The target is the NIF system FeS cluster assembly NifU N-terminal domain-containing protein from the Microgenomates group.

Target sequence: MSDLYQAVLLDELKHPQHKQSLPDPDSVARAVNVSCGDDLTVYLKFSSDQTILDIGWQGNGCAIAQVTMSLLSAHIQGKRVKDVMALTQSDLENLIGIKQISLGRVKCLMLGLEAVQRAIQKTKK

Starting minibinder sequence: QQQQEEEAVAPFANDAFIKLLIRFLMRRASPALKEELKKIEAELDKSNADDAKEIMQYLLDIKKKIEKEQQQ

This is the structural model for those sequences.
Amino acid sequence: MSDLYQAVLLDELKHPQHKQSLPDPDSVARAVNVSCGDDLTVYLKFSSDQTILDIGWQGNGCAIAQVTMSLLSAHIQGKRVKDVMALTQSDLENLIGIKQISLGRVKCLMLGLEAVQRAIQKTKK
Amino acid sequence: QQQQEEEAVAPFANDAFIKLLIRFLMRRASPALKEELKKIEAELDKSNADDAKEIMQYLLDIKKKIEKEQQQ
């Protein structure tokens, strides 16, 4: 892994996107990864046409978990709920520019998406 | 070893990493270089992976300019 890539990831970790709670969210969900100590909470607000109107998140985790959550939050704002539910591990790997992630870091990669999808699923009856 | 690590940056020359690199450089750039970065960001939204390696090289050139400015 190059020094530039590490510097760029560190910078995103220090200046994450959407890392805040939301006032009056429609849904809140938490996902944790006890093996890494990762703990993310996602706040969602939906529009009437089932798109993600706004997103916030809080928490702590390894660099991959936080950078992925930062990029994911920016990516899914304005997206349709069904498209967000269809996101896969490959989509997240493409999102953060990592093509070969170790098995142990897959949980860190996926944690934010798990929290987002849980928040979406909570609005189902 | 170090040349191999620098060549490894090229495998990450996709839209996602390029966007991260632009955010990284924007935070450090002079006003003139910020305007160049904004133009690249707008062009990235229009183009796809075929331009990624050329855009990456241009961003690396901007990075070198920033580093020279900071040495003074």

All structures and binding outcomes described here are computed predictions, and none has been measured experimentally.

Each mutant is compared with the reference, the best design so far, which is initially the starting binder. The mutant with aspartate in place of Glu5, arginine in place of Leu20 and phenylalanine in place of Leu60 is predicted to lose affinity. Leu20, in the binder's second helix, lies against target Val8, Glu12 and Leu71. Arginine keeps Leu71 but turns to Ile96, hydrogen-bonding to the backbone of target Leu95 and Ile96, and the binder shifts. Phe60 leans more on target Leu4, while Asp5 makes no lasting contact. Burying a charge among hydrophobic residues may be the cost.

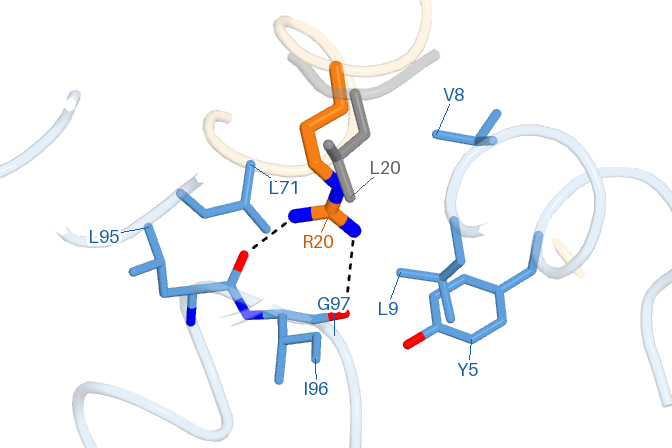
Arginine in place of Leu20 near target Val8, Leu71, Leu95 and Ile96, with the old side chain gray, the new one orange and target residues blue. Throughout, dashed lines are the polar contacts of just the one model drawn; the description keeps to bonds found in a majority of the models.

Placing aspartate at Glu5, arginine at Pro11 and histidine at Ala16 yields a binder expected to grip about as firmly as the reference. His16 adds target His75 to alanine's contact with Leu95, and binder Phe12 settles against target Tyr5, but the other mutated positions stay clear. The added contacts bring no net benefit, and the reference stands.

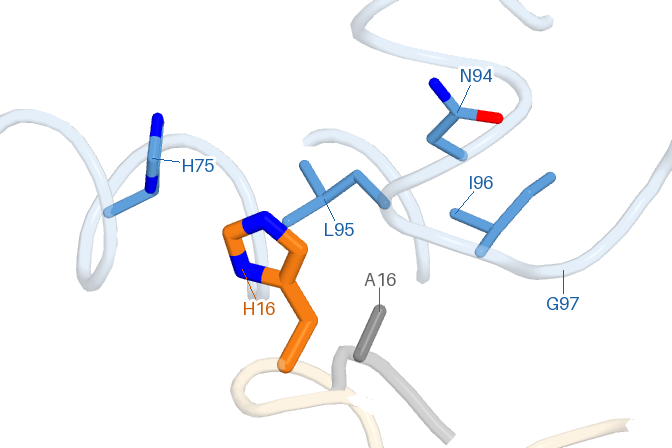
Histidine in place of Ala16, near target His75, Asn94 and Leu95.

If histidine in place of Ala16, tyrosine in place of Phe24 and lysine in place of Tyr58 are introduced, predicted binding improves, and this mutant becomes the reference. The binder repositions, with His16 against target Asn94 and Leu95. Tyr24 keeps phenylalanine's contacts with target Ala7, Val8 and Asp11, a partly polar patch that may suit its hydroxyl. Lys58 lies off the interface. No single mutation can be credited.

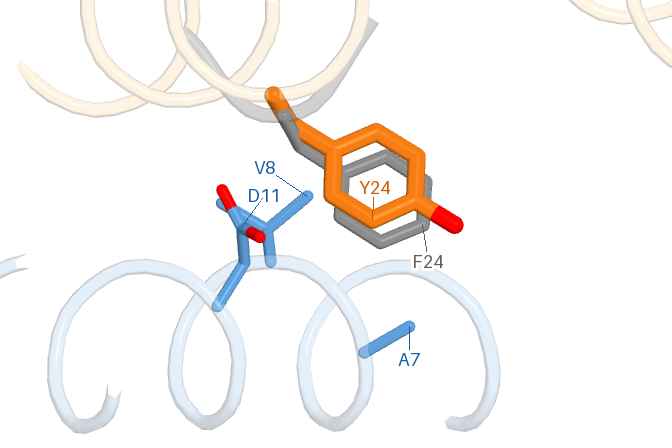
Tyrosine in place of Phe24, beside target Ala7, Val8 and Asp11.

The mutant with tyrosine in place of Glu7 and serine in place of Arg23 is predicted to lose much of its affinity. Arg23 forms a salt bridge with target Glu12, hydrogen-bonds to the backbone of His15 and rests against Gln17. Serine, short and uncharged, does none of this, and Tyr7 only grazes target Gln6. Losing the arginine is the likelier cause.

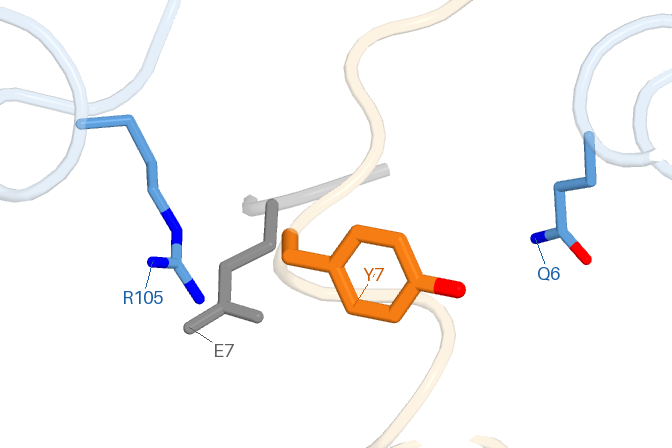
Tyrosine in place of Glu7, with target Gln6 and Arg105.

Glutamine in place of Pro11, with histidine in place of Arg27, yields a binder modelled to grip less firmly. Gln11 gives up the contact that proline now makes with target Tyr5. His27 stays against target His15 but reduces a salt bridge with Asp11 to a hydrogen bond. The binder also moves, and its Asn14 loses a hydrogen bond to the backbone of target Asn94.

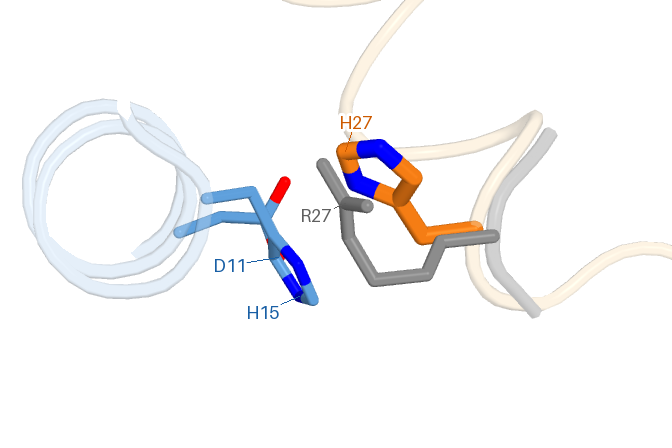
Histidine in place of Arg27, beside target Asp11 and His15.

If histidine replaces Glu6 and glutamate replaces Leu21, predicted binding weakens greatly. The mutant cannot be placed reliably on the target, so its contacts are unknown. In the reference, Glu6 is off the interface whereas Leu21 meets target Leu4, which suggests that a carboxylate is poorly tolerated against that hydrophobic side chain.

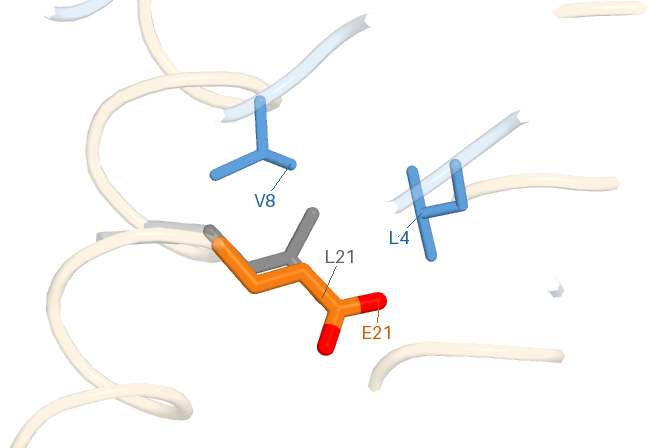
Glutamate in place of Leu21, with target Leu4 and Val8.

The mutant with glutamate in place of Pro11 and methionine in place of Phe17 is predicted to gain affinity, and it becomes the reference. Glu11 retains target Tyr5, reaches Met1 and hydrogen-bonds to the side chain and backbone of Ser2. Flexible Met17 keeps target Tyr5 and exchanges Val8 for Ile96. As the binder resettles, its Gln4 touches target Ser2 and bonds to the backbone of Asp3, and its Phe12 meets Tyr5. Closer engagement of the target's N-terminus plausibly explains the gain.

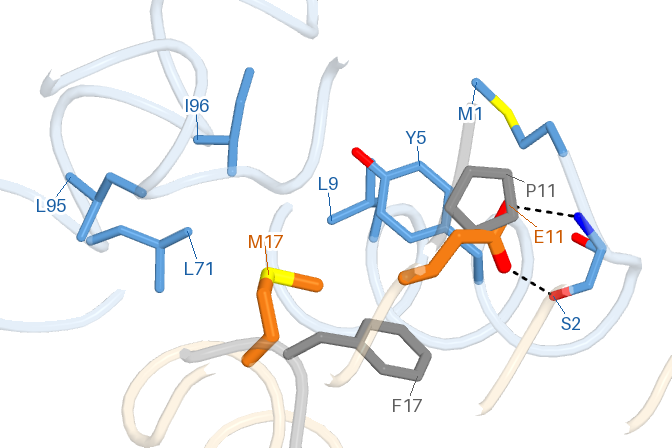
Glutamate in place of Pro11 and methionine in place of Phe17, near target Met1, Ser2, Tyr5 and Ile96.

Methionine in place of Phe12, with glutamine in place of both His16 and Arg28, yields a binder expected to hold less firmly. Met12 preserves the contacts with target Leu4, Tyr5 and Val8. However, Gln16 loses the hydrogen bond that histidine now makes to target His75, and Gln28 abandons a salt bridge with Asp11. Binder Gln4 also disengages, and Glu11 leaves target Tyr5. The polar losses probably contribute.

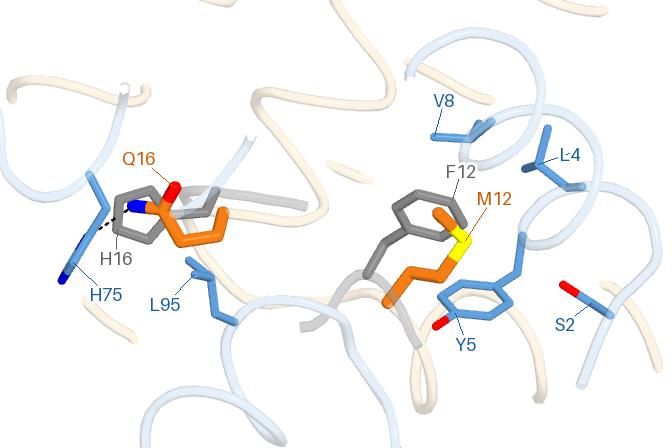
Methionine in place of Phe12 and glutamine in place of His16, near target Leu4, Tyr5, Val8, His75 and Leu95.

If histidine in place of Met17 and asparagine in place of Arg23 are introduced, computed binding weakens sharply. His17 leaves target Tyr5 and Ile96 for a backbone hydrogen bond with Leu95, while Asn23 keeps none of arginine's contacts. Binder Leu20 also parts from target Val8, and binder Gln4 lets go. Both hydrophobic packing and charge pairing appear to suffer.

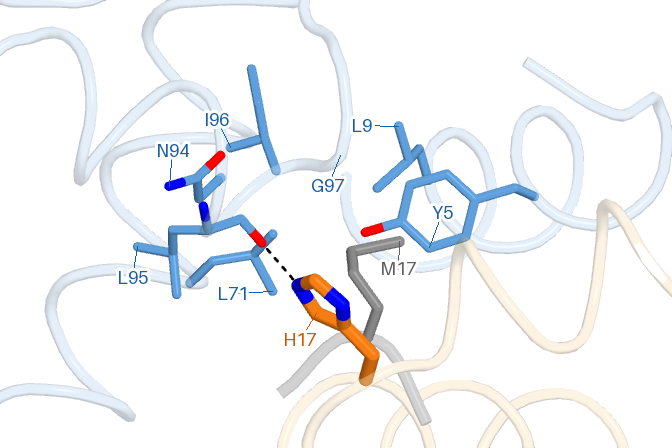
Histidine in place of Met17, near target Tyr5, Leu95 and Ile96.

The mutant with valine in place of Glu11, tyrosine in place of Leu21 and glutamate in place of Lys63 is predicted to lose affinity. Valine still touches target Tyr5, but it loses Met1 and cannot hydrogen-bond to Ser2. Tyr21 maintains contact with target Leu4, from which Glu63 largely withdraws. With binder Gln4 detached and His16 no longer resting on target His75, the weakening may have several sources.

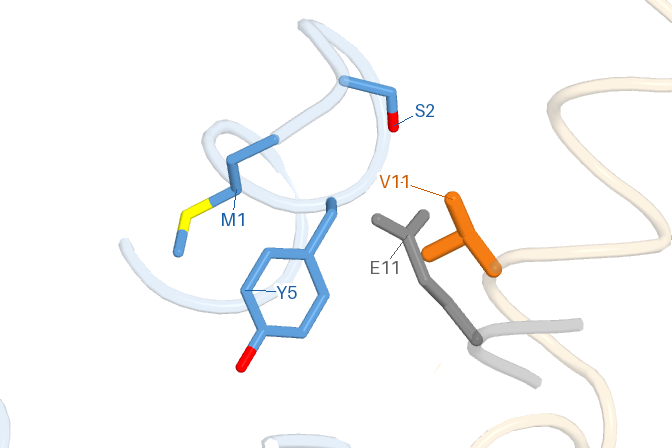
Valine in place of Glu11, beside target Met1, Ser2 and Tyr5.

Placing arginine at Glu11, aspartate at Arg23 and isoleucine at Leu60 yields a binder predicted to grip far less firmly. No dependable complex emerges. Asp23 would put a negative charge near target Glu12, a plausible repulsion, and Arg11 removes the carboxylate that bonds to target Ser2. Leu60 only brushes target Leu4, so its replacement probably matters less.

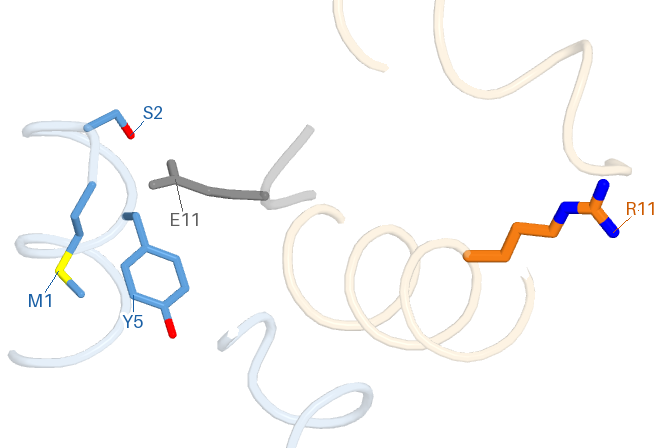
Arginine in place of Glu11, overlaid on the reference's pose, with target Met1, Ser2 and Tyr5.

If aspartate replaces Glu5, tyrosine replaces Phe12 and glutamate replaces Asp51, modelled binding weakens. Positions 5 and 51 stay off the interface, but Tyr12 loses phenylalanine's hold on target Leu4, Tyr5 and Val8. Binder Glu11 leaves target Tyr5 and binder Gln4 detaches, which a new hydrogen bond from Asn14 to target Asn94 apparently does not offset. In this setting, the first helix seems to lose its hydrophobic footing.

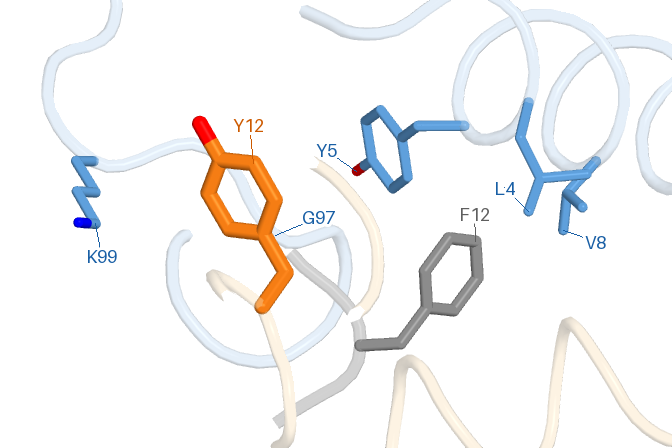
Tyrosine in place of Phe12, near target Leu4, Tyr5, Val8 and Gly97.

The mutant with asparagine in place of Glu7, valine in place of Met17 and histidine in place of Arg23 is expected to lose a great deal of affinity. Val17 retains target Tyr5 and Ile96, and position 7 remains marginal, although binder Gln4 disengages. His23 makes no lasting contact. With methionine's partners preserved, the missing arginine is again the leading explanation.

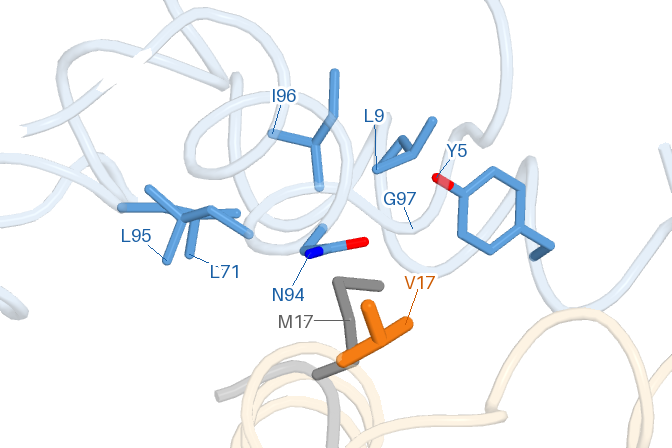
Valine in place of Met17, near target Tyr5, Leu71 and Ile96.

Placing phenylalanine at Ala8, tyrosine at Phe12 and arginine at Glu54 yields a binder predicted to grip more firmly, and it becomes the reference. Where alanine only skims the target, Phe8 covers Ser2, Leu4 and Tyr5. Tyr12 now lies against target Tyr5 and Gly97, and Arg54 stays clear. Binder Glu11 leaves target Met1 for a salt bridge with Lys99, and His16 regains Asn94, although binder Gln4 releases the target. Since Tyr12 appeared earlier in a weaker mutant, it may depend on Phe8 taking over the contact with target Leu4.

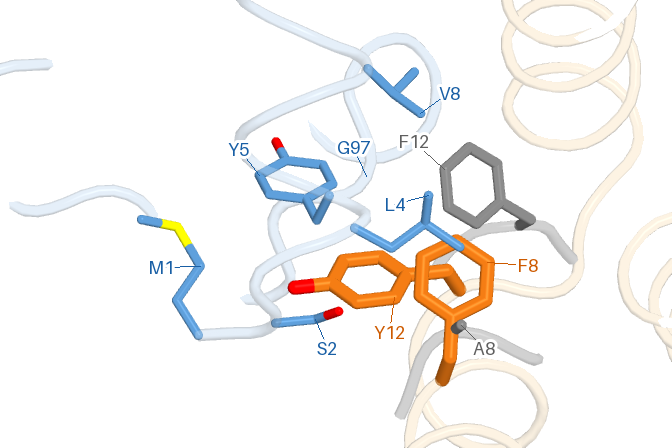
Phenylalanine in place of Ala8 and tyrosine in place of Phe12, near target Ser2, Leu4, Tyr5 and Gly97.

If histidine replaces Leu20 and arginine replaces both Lys39 and Lys64, predicted binding stays about the same, and the reference is retained. His20 keeps target Leu71 and trades Val8 and Glu12 for a hydrogen bond to the Leu95 backbone. Neither arginine engages the target. The new bond may compensate for lost contacts, which include those of binder Tyr12, Asn14 and His16 with target Gly97, Asn94 and His75, respectively.

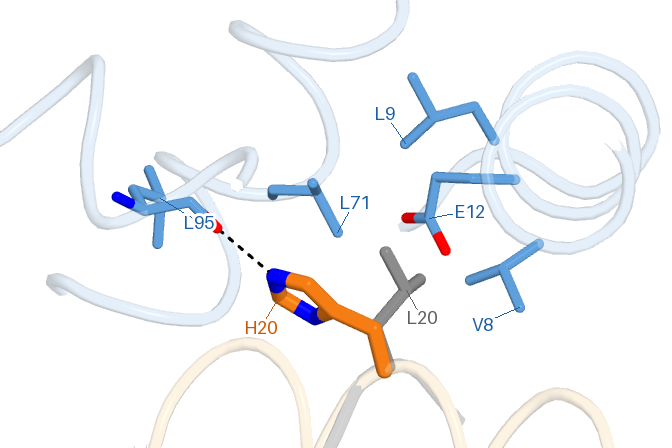
Histidine in place of Leu20, near target Val8, Glu12, Leu71 and Leu95.

The mutant with histidine in place of Leu20, alanine in place of Ser47 and asparagine in place of Lys63 is expected to roughly keep the affinity of the reference, which stays unchanged. His20 makes the same exchange, Ala47 sits in a loop off the interface, and Asn63 retreats from target Leu4. Binder Glu11 loses its salt bridge to target Lys99, and the links to Gly97 and the Asn94 backbone lapse again. The contacts do not explain why this costs so little.

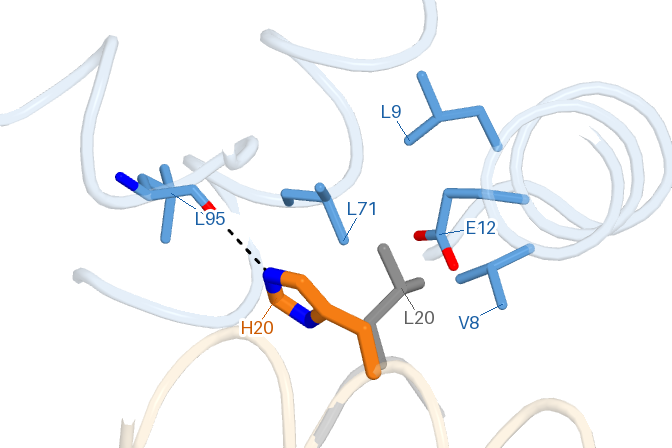
Histidine in place of Leu20, with target Val8, Leu9, Leu71 and Leu95.

Asparagine in place of Lys63, with aspartate in place of Glu69, yields a binder modelled to grip about as firmly, so neither mutation is kept. Asn63 only brushes target Leu4, position 69 makes no contact, and binder His16 slips off target Asn94. Lysine's contact with Leu4 therefore seems dispensable.

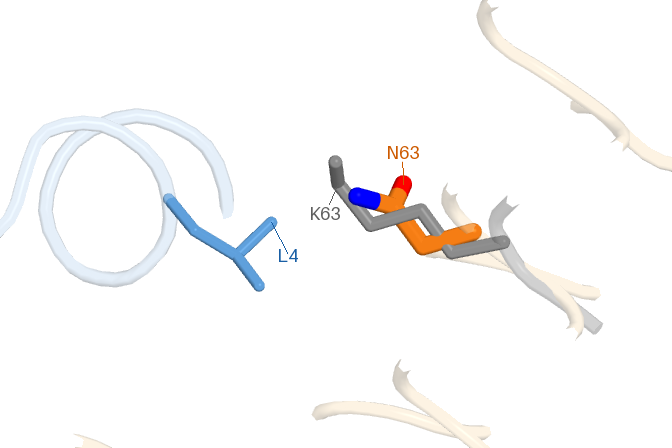
Asparagine in place of Lys63, beside target Leu4.

If arginine replaces Tyr12, phenylalanine replaces Leu21 and histidine replaces Arg27, predicted binding weakens. Arg12 abandons target Tyr5 and Gly97, and His27 offers hydrogen bonds to target Asp11 and His15 instead of a salt bridge. Binder Glu11 loses target Lys99, and His16 loses His75. Closer contact of Phe21 with target Leu4 and Val8, and a new bond from binder Asn14 to target Asn94, apparently cannot compensate.

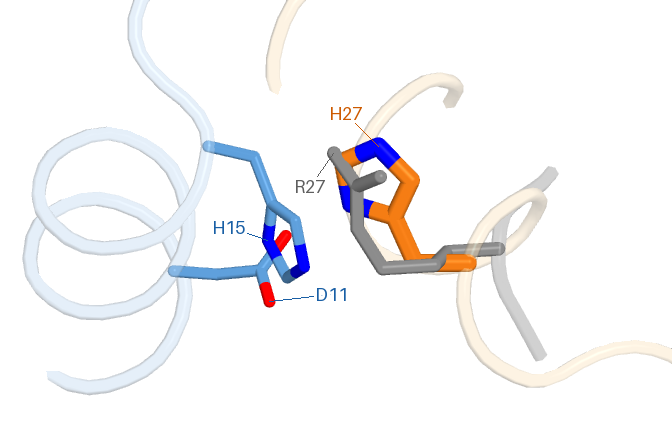
Histidine in place of Arg27, with target Asp11 and His15.

The best design overall carries Phe8, Glu11, Tyr12, His16, Met17, Tyr24, Arg54 and Lys58. It is predicted to bind far better than the starting binder, through a confidently modelled interface.

Final sequence: QQQQEEEFVAEYANDHMIKLLIRYLMRRASPALKEELKKIEAELDKSNADDAKRIMQKLLDIKKKIEKEQQQ

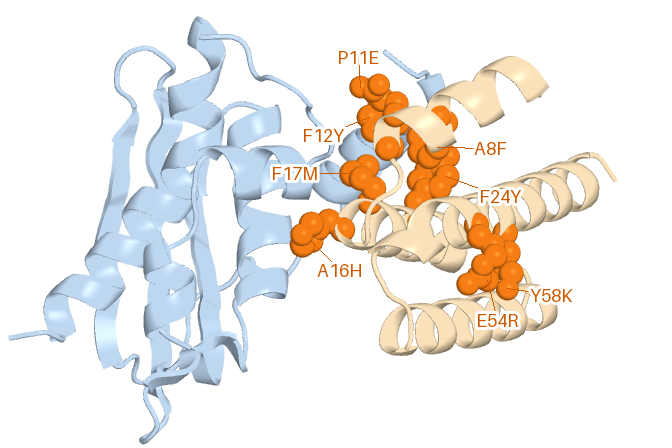
The whole final complex, with the target pale blue, the binder pale orange and side chains that differ from the start as orange spheres.

The predictions favor a binder whose second helix presents arginines to the target's acidic residues. Arg23, paired with target Glu12, appears most important, since every mutant lacking it fares far worse, although each also carries other mutations. Arg27 and Arg28 complement target Asp11, and mutants with histidine or glutamine at these respective positions are predicted to bind more weakly.

Beside these charges, the predictions favor hydrophobic cover for target Leu4, Tyr5, Val8, Leu71 and Ile96, supplied by binder Phe8, Met17, Leu20 and Tyr24, with Tyr12 favored in the company of Phe8. At the margins, binder Glu11 pairs with target Lys99, Asn14 bonds to the Asn94 backbone, and His16 rests on His75, Asn94 and Leu95. Binder position 20 tolerates histidine, and position 63 tolerates asparagine. The predictions argue against shortening or reversing the charge of Arg23, and, less conclusively, against charged side chains at binder positions 12, 20 and 21, which face largely hydrophobic parts of the target.